# Tuning a minibinder against a ketosteroid isomerase-related protein

The target was a ketosteroid isomerase-related protein from Ruaniaceae.

Target sequence: MVSTSDPIERPQVEDSFFARYQRAWSECDIEGIVSMMTPDGVYEASFGPEPWGVRHVGRETIRAALEEMWRDPSRRSRHIYGDRFLLGDRGFSEWTSERTEPDGTTAVVHGADFYRFTDGLVAEKIAYRKVVG

Starting binder: GEEERKDLILDIIRYVMEQEGMPPLSDEQMDKVYDKVIKAYFFEKIPEDTSFRDLVVKYADEIHKE

In silico complex, binder last:
């Protein structure tokens, strides 16, 4: 059980680091993203053929996945970030993704990311999206 | 796999509870909080301004009172 003589554990990364990571994603900055993740980092996309989406492990695998995903500019979305926080080696962010469909309507998806940090870098980014039925 | 994802999310829920000054819960109680929060946040229609933190506080409090 943790002693309370030091009541708040300092976050492993600063909020400015977290904001830069989110910005790299918003700008589709693949090298920025990969350089801010651990060498064996995990990215689980909120969509894919599996119930958990699709899991990518390691900088090279993640780079390749993002290069493929963003090869077509129409796959890019505008992200609006909601509540976020850092607690020790963990993090959380809420997001809304907006994309203009070919017919002029706006596709809106809500979701959240769960993070683990190691050595001041992103070790895991696990994304979920709300399913609209 | 799925257990590893659940462990990460549980760690985050526990941290939110600690930040909010809430008493710790048993593992069985935490499983209930996890199920309710995830179900509400991702699989139910909820008020647009409801945050993940709001749901953690709500369900941790409800489960504590059971």
């Amino acid at each position: 059980m943790v002693s309370t003589s030091d009541p708040i554990e300092r976050p492993q990364v600063e909020d400015s680091f977290f904001a830069r990571y989110q910005r790299a994603w918003s700008e589709c900055d693949i090298e920025g993203i990969v350089s801010m993740m651990t060498p064996d980092g995990v990215y689980e996309a909120s969509f894919g053929p599996e119930p958990w989406g699709v899991r990518h492990v390691g900088r090279e695998t993640i780079r390749a996945a993002l290069e493929e995903m963003w090869r077509d500019p129409s796959r890019r979305s505008r992200h609006i970030y909601g509540d976020r926080f850092l607690l020790g080696d963990r993090g959380f962010s809420e997001w809304t993704s907006e994309r203009t469909e070919p017919d002029g309507t706006t596709a809106v998806v809500h979701g959240a990311d769960f993070y683990r940090f190691t050595d001041g870098l992103v070790a895991e980014k696990i994304a979920y999206r709300k399913v609209v039925g | 796999g799925e257990e590893e994802r659940k462990d990460l999310i549980l760690d985050i829920i526990r941290y939110v509870m600690e930040q909010e000054g809430m008493p710790p819960l048993s593992d069985e109680q935490m499983d209930k909080v996890y199920d309710k929060v995830i179900k509400a946040y991702f699989f139910e229609k909820i008020p647009e301004d409801t945050s993940f933190r709001d749901l953690v506080v709500k369900y941790a409090d409800e489960i504590h009172k059971e």

All structures and binding effects here were computed, and it would take experiments to confirm them.

## The contacts with target E94, D83 and E44

Carrying Y41D/R53L, the first candidate was predicted to be a weaker binder than the starting design. Binder Y41 had hydrogen-bonded to target E94 and rested against A112, while binder R53 had formed a salt bridge with target D83 and leaned on F85. The variant could not be placed reliably. Putting an acid near E94 and removing the charge opposite D83 could each have hurt. The start remained the working design.

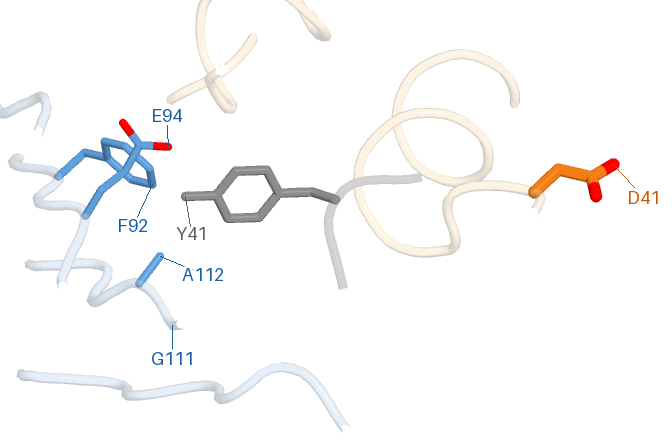
Y41D is overlaid on the earlier pose near target E94 and A112, with the old side chain gray, the new one orange and target residues blue. These views use one predicted model apiece and draw its polar contacts as dashes; some don't hold up in repeat predictions, and the text doesn't count them.

With R5K in place, predicted binding fell. Binder R5, on helix 1, had made a salt bridge with target E44 and touched W52 and I126, and the lysine version found no convincing pose. Since the positive charge was kept, arginine's reach or its broad hydrogen-bonding tip probably mattered.

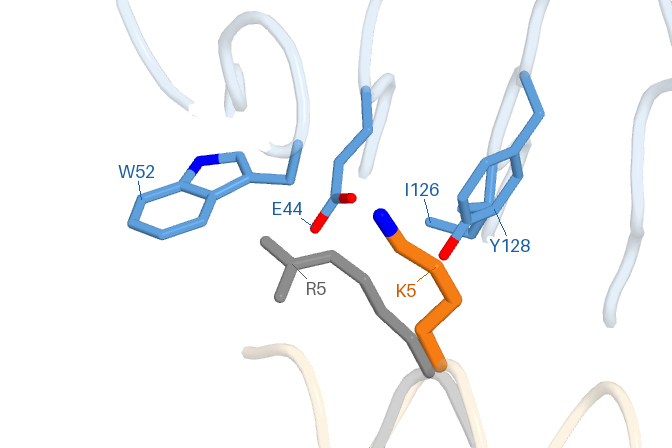
R5K is overlaid on the earlier pose beside target E44, W52, I126 and Y128.

## Helix 1 and the strands around target R90

Given E4W, the model expected greatly improved binding. Binder E4 had lacked a steady partner, whereas tryptophan lay against target R90, F114, Y115 and R116. Its broad ring plausibly suited this patch of aromatic residues and long arginine side chains.

The pose also shifted. Binder R5 left target E44 and W52 for F114 and a hydrogen bond to Y128, and binder L8 traded target F114 for R90. This candidate became the working design.

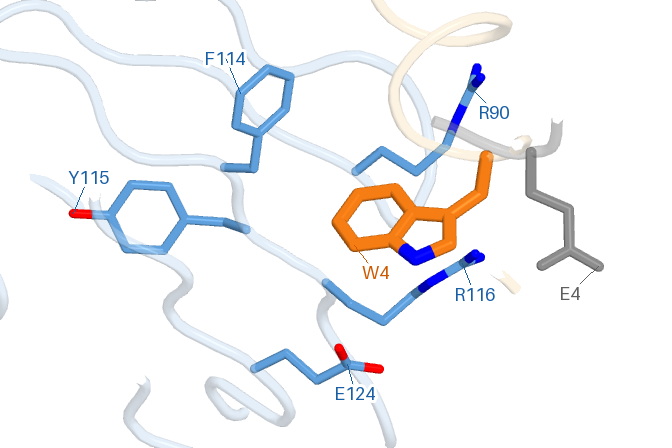
E4W is shown near target R90, F114, Y115 and R116, with the old binder overlaid on the new pose.

When the binder took on L8I, its predicted engagement with the target was badly impaired. Binder L8 had nestled against target L87, R90 and G91, but the variant had no dependable placement. The two side chains match in size and are both hydrophobic, which pointed to shape. Isoleucine branches next to the backbone and may have fitted poorly over the target's glycine.

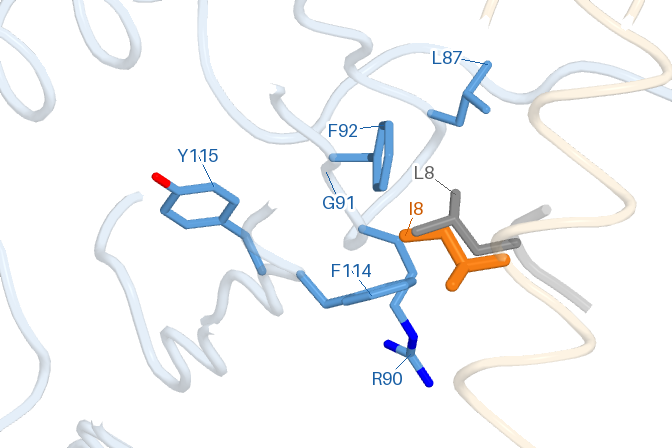
L8I is shown among target L87, R90, G91 and F92.

## The strand surface from target F85 to E94

The Y41L/F42M/F52L variant was predicted to lose affinity. Binder L41 kept a backbone hydrogen bond to target K130 but lost tyrosine's bond to E94. Binder M42 only grazed target K130, where F42 had covered A112 and Y128. Binder L52 retained contact with target F92 and the backbone bond to E94. The losses at 41 and 42 looked the likelier cause, though no swap was isolated.

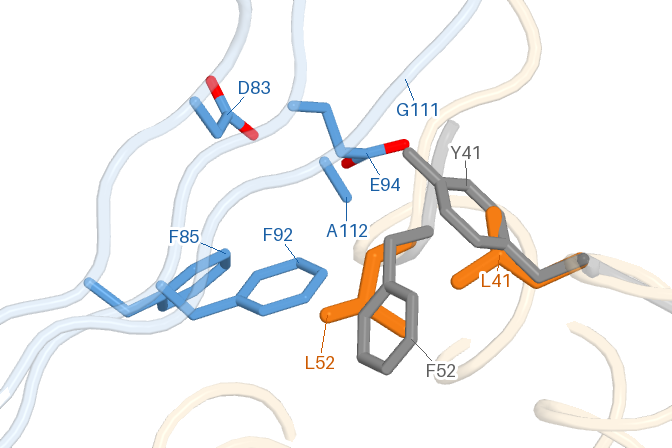
F52L and Y41L are shown with target F85, F92, E94 and A112.

The D11Q/I12L variant bound far less strongly in the prediction. Binder D11 had formed a salt bridge with target R90, and binder I12 had sat among target F85, L87 and F92. No trustworthy pose emerged, so the cost could have come from the lost charge, the reshaped hydrophobic contact or both.

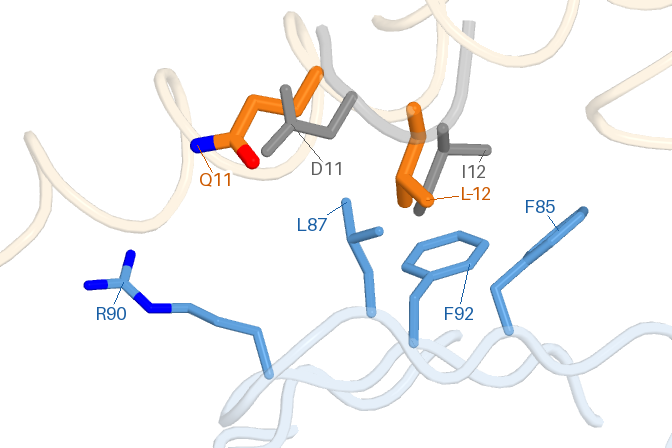
I12L and D11Q are shown with target F85, L87, R90 and F92.

## Helix 1 between target E9 and G91

Carrying G1S/E18R, the candidate was predicted to be a stronger binder than the working design. Binder position 1 had no lasting contact before or after, but position 18 went from having no partner to a salt bridge with target E9. Turning an acid into a base near that glutamate was the likelier explanation, although the swaps were not separated. Both joined W4 in the working design.

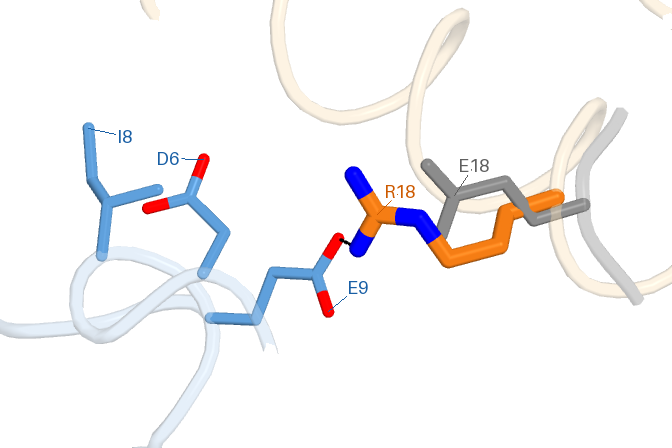
E18R is shown near target D6, I8 and E9.

With Y15W/F52M in place, computed binding stayed about level. Binder W15 kept tyrosine's contacts with target E9 and F85 and added L87. Binder M52 held on to target F92 and the backbone bond to E94 while reaching F85. Both sites seemed to accept other bulky side chains, but the added contacts brought no net gain and the swaps were not kept.

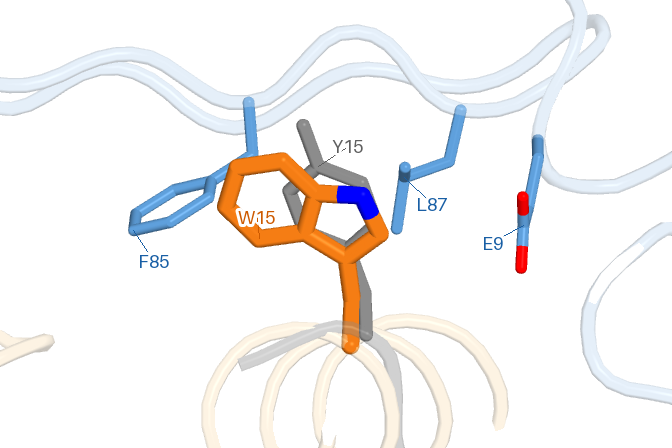
Y15W is shown with target E9, F85 and L87.

Given L8Q/E44N, the model expected sharply diminished binding. Binder L8 had fitted against target R90 and G91, whereas binder E44 had only brushed target K130. The variant's placement was uncertain. A polar amide in leucine's close-fitting site was the main suspect, since even isoleucine had fared poorly there.

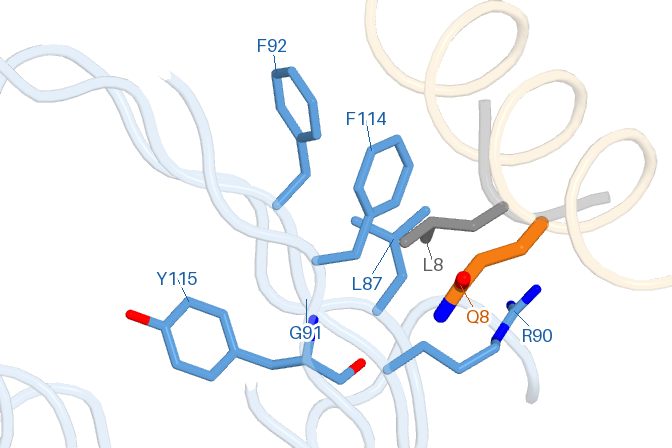
L8Q is overlaid on the earlier pose near target L87, R90 and G91.

When the binder took on Y15N, its modelled engagement was severely impaired. The tyrosine had lain against target E9 and F85, but asparagine made only glancing contact with L87, and neighboring binder V16 lost its hold on F85 too. This single swap suggested that position 15 needed a large, mostly nonpolar surface to cover that patch.

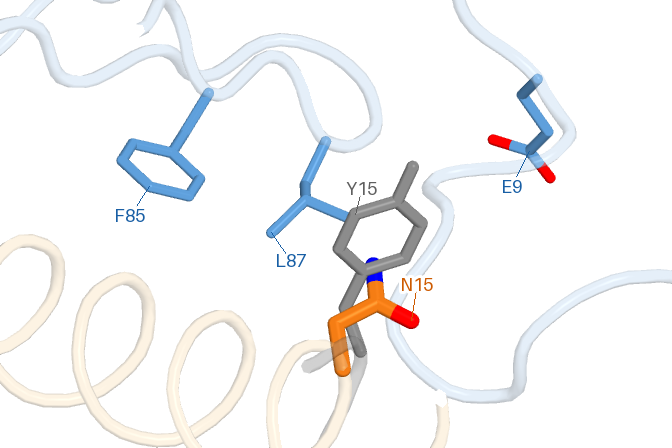
Y15N is shown beside target E9, F85 and L87.

The L8H/R18A/R53L variant was predicted to lose a great deal of affinity. It replaced the leucine facing target R90 and G91, the arginine paired with target E9, and an arginine that by then only skimmed target D83 and F85. No clear pose remained. Position 8 was again a plausible culprit, with the missing salt bridge perhaps adding to the cost.

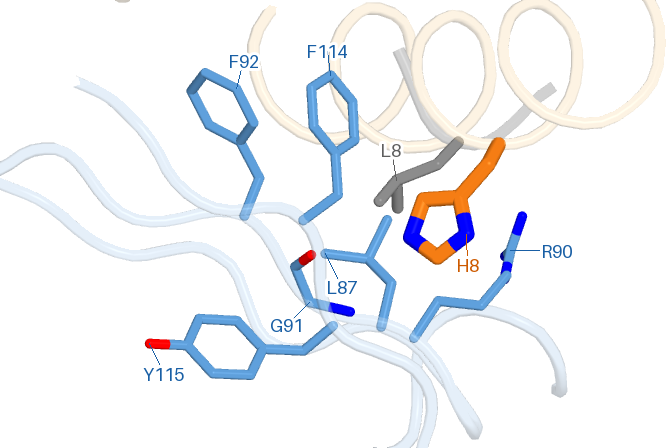
L8H is overlaid on the earlier pose beside target R90, G91 and F92.

## Helix 3 beyond the contact surface

The I63A variant was expected to bind about as strongly as the working design. Neither side chain at binder position 63 steadily touched the target, which fitted the lack of effect. The working design kept I63.

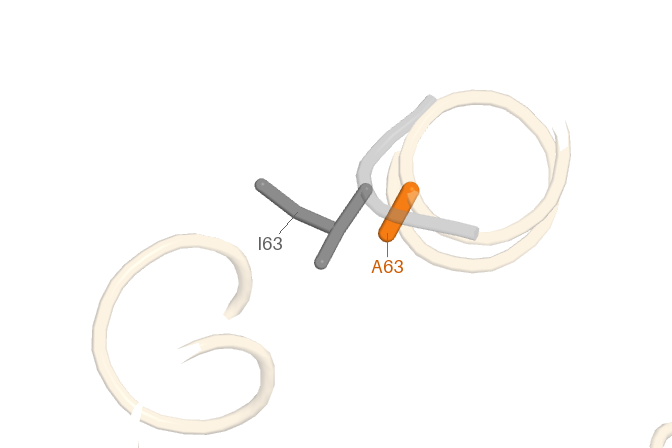
I63A is shown with no target residue close enough to be drawn.

## Along helix 1 and the binder's loops

Carrying R5I/D7P/D11P, the candidate was predicted to be a much weaker binder. Binder R5 had contacted target F114 and hydrogen-bonded to Y128, while binder D11 had paired with target R90 and D7 had lightly touched it. The model could not settle on a pose. Beyond removing those side chains, the swaps probably disrupted helix 1, because proline cannot donate a backbone hydrogen bond.

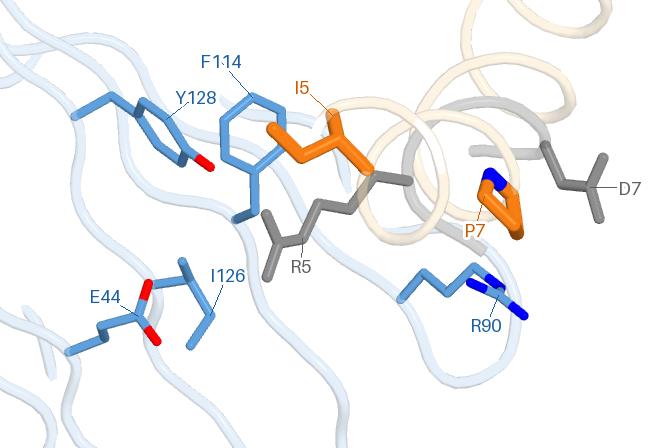
R5I and D7P are shown with target R90, F114 and Y128.

With R5V/D11Y in place, predicted binding fell steeply. Binder V5 still touched target F114 but could not hydrogen-bond to Y128. Binder Y11 gave up the salt bridge with target R90 for contacts with target I8, E9 and L87, including a hydrogen bond to E9. Binder L8 and I9 also lost target G91 and F92, respectively. The new contacts apparently did not make up for the old ones.

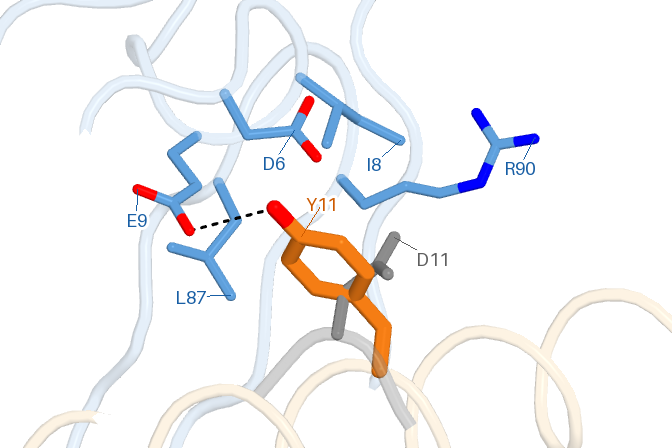
D11Y is shown with target I8, E9, L87 and R90.

Given I9V/Y15F/S51V, the model expected essentially unaltered binding. The shorter binder V9 kept target F114 but lost F92. Binder F15 stayed on target F85 and exchanged E9 for L87, and position 51 remained at the fringe of target D83 and E94. Tyrosine's hydroxyl appeared dispensable, although small gains and losses may have cancelled. The working design was unchanged.

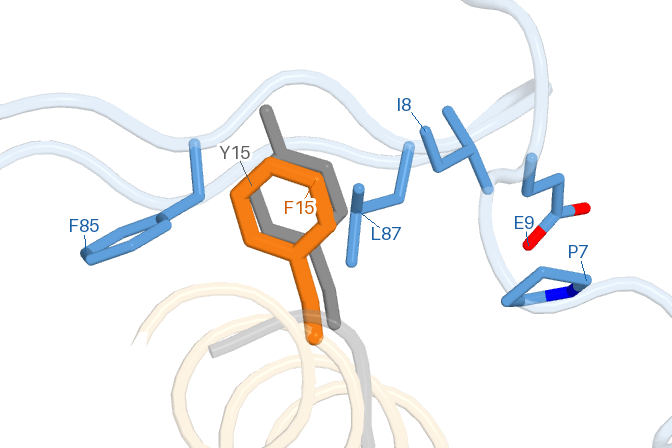
Y15F is shown near target I8, E9, F85 and L87.

When the binder took on S1F, its predicted engagement was impaired. Serine had made no steady contact, while phenylalanine reached target F114 and Y128, so the contacts alone did not explain the decline. Binder R5 already used those same residues, but crowding was only a guess.

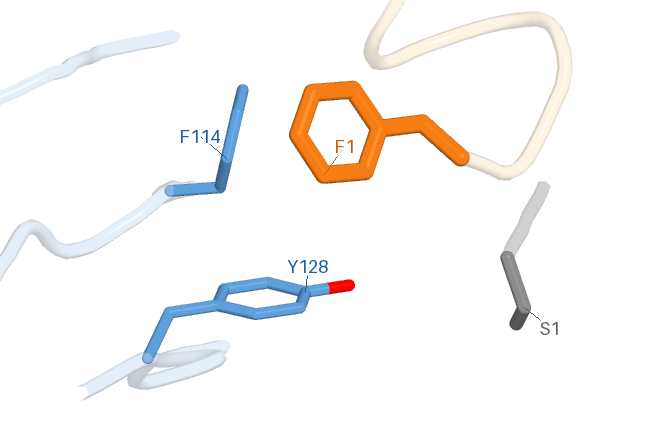
S1F is shown beside target F114 and Y128.

The Y15F/E44G/F52L variant was predicted to gain affinity. Binder F15 left target E9 and lay against I8, F85 and L87, a nonpolar group suited to a ring without a hydroxyl. Binder G44 still only grazed target K130, and binder L52 preserved the target F92 contact and backbone bond to E94. Binder Y41 and F42 gained target F92 and F114, respectively.

Y15F had already appeared in a neutral candidate and F52L in a losing one, so no single swap could take the credit. All three entered the working design.

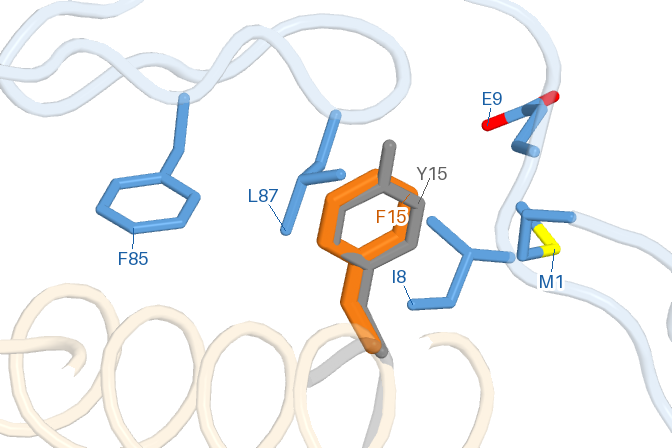
Y15F is shown among target M1, I8, E9, F85 and L87.

The R5L/L8I/V16F variant was expected to bind far less strongly. It removed the arginine bonded to target Y128, reshaped the residue over target R90 and G91, and enlarged the one touching target F85. No reliable complex emerged. L8I had been very costly alone, so this said little about the other two swaps.

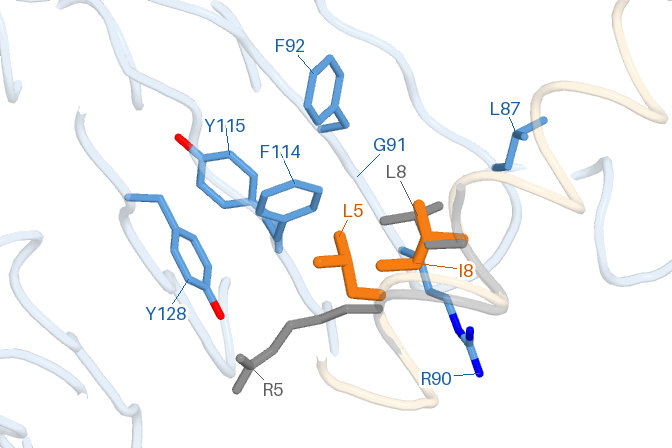
L8I and R5L are shown with target R90, G91, F114 and Y128.

## The whole interface

The best design overall carried G1S/E4W/Y15F/E18R/E44G/F52L. Its interface was modelled with confidence, and its predicted binding was far better than that of the start.

Final binder: SEEWRKDLILDIIRFVMRQEGMPPLSDEQMDKVYDKVIKAYFFGKIPEDTSLRDLVVKYADEIHKE

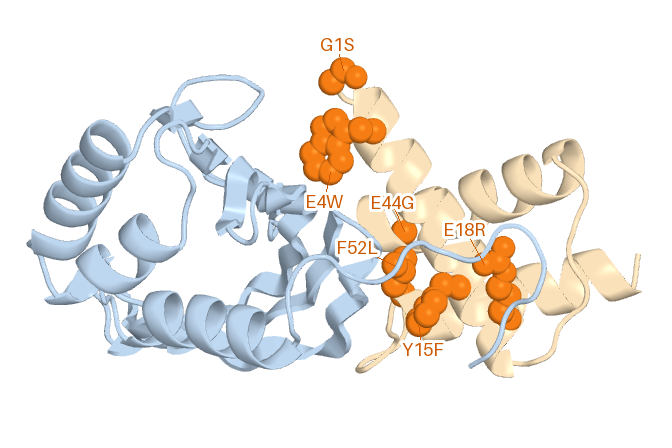
The final complex is shown with the target pale blue, the binder pale orange and side chains that differ from the start as orange spheres.

The predictions favored a binder whose first helix laid well-fitted nonpolar side chains across the target's strands. Single swaps gave the clearest evidence: tryptophan at binder position 4 against target R90 and F114 through R116, leucine at 8 over target R90 and G91, and a large residue at 15 on target F85, where all three aromatics tried were accepted. Binder I9, I12 and V16 completed that face.

The favored designs flanked it with polar contacts, from binder R5 to target Y128, D11 to target R90 and R18 to target E9. They also kept binder Y41 bonded to target E94 and F42 on the nearby aromatic surface, while position 52 accepted phenylalanine, methionine or leucine against target F92. Most of these preferences came from combined swaps and were less certain.

The predictions argued against isoleucine or polar residues at binder position 8, a small polar residue at 15, phenylalanine at 1 and prolines within helix 1. Every candidate that replaced R5, D11 or Y41 also fared worse, even when it gained new contacts.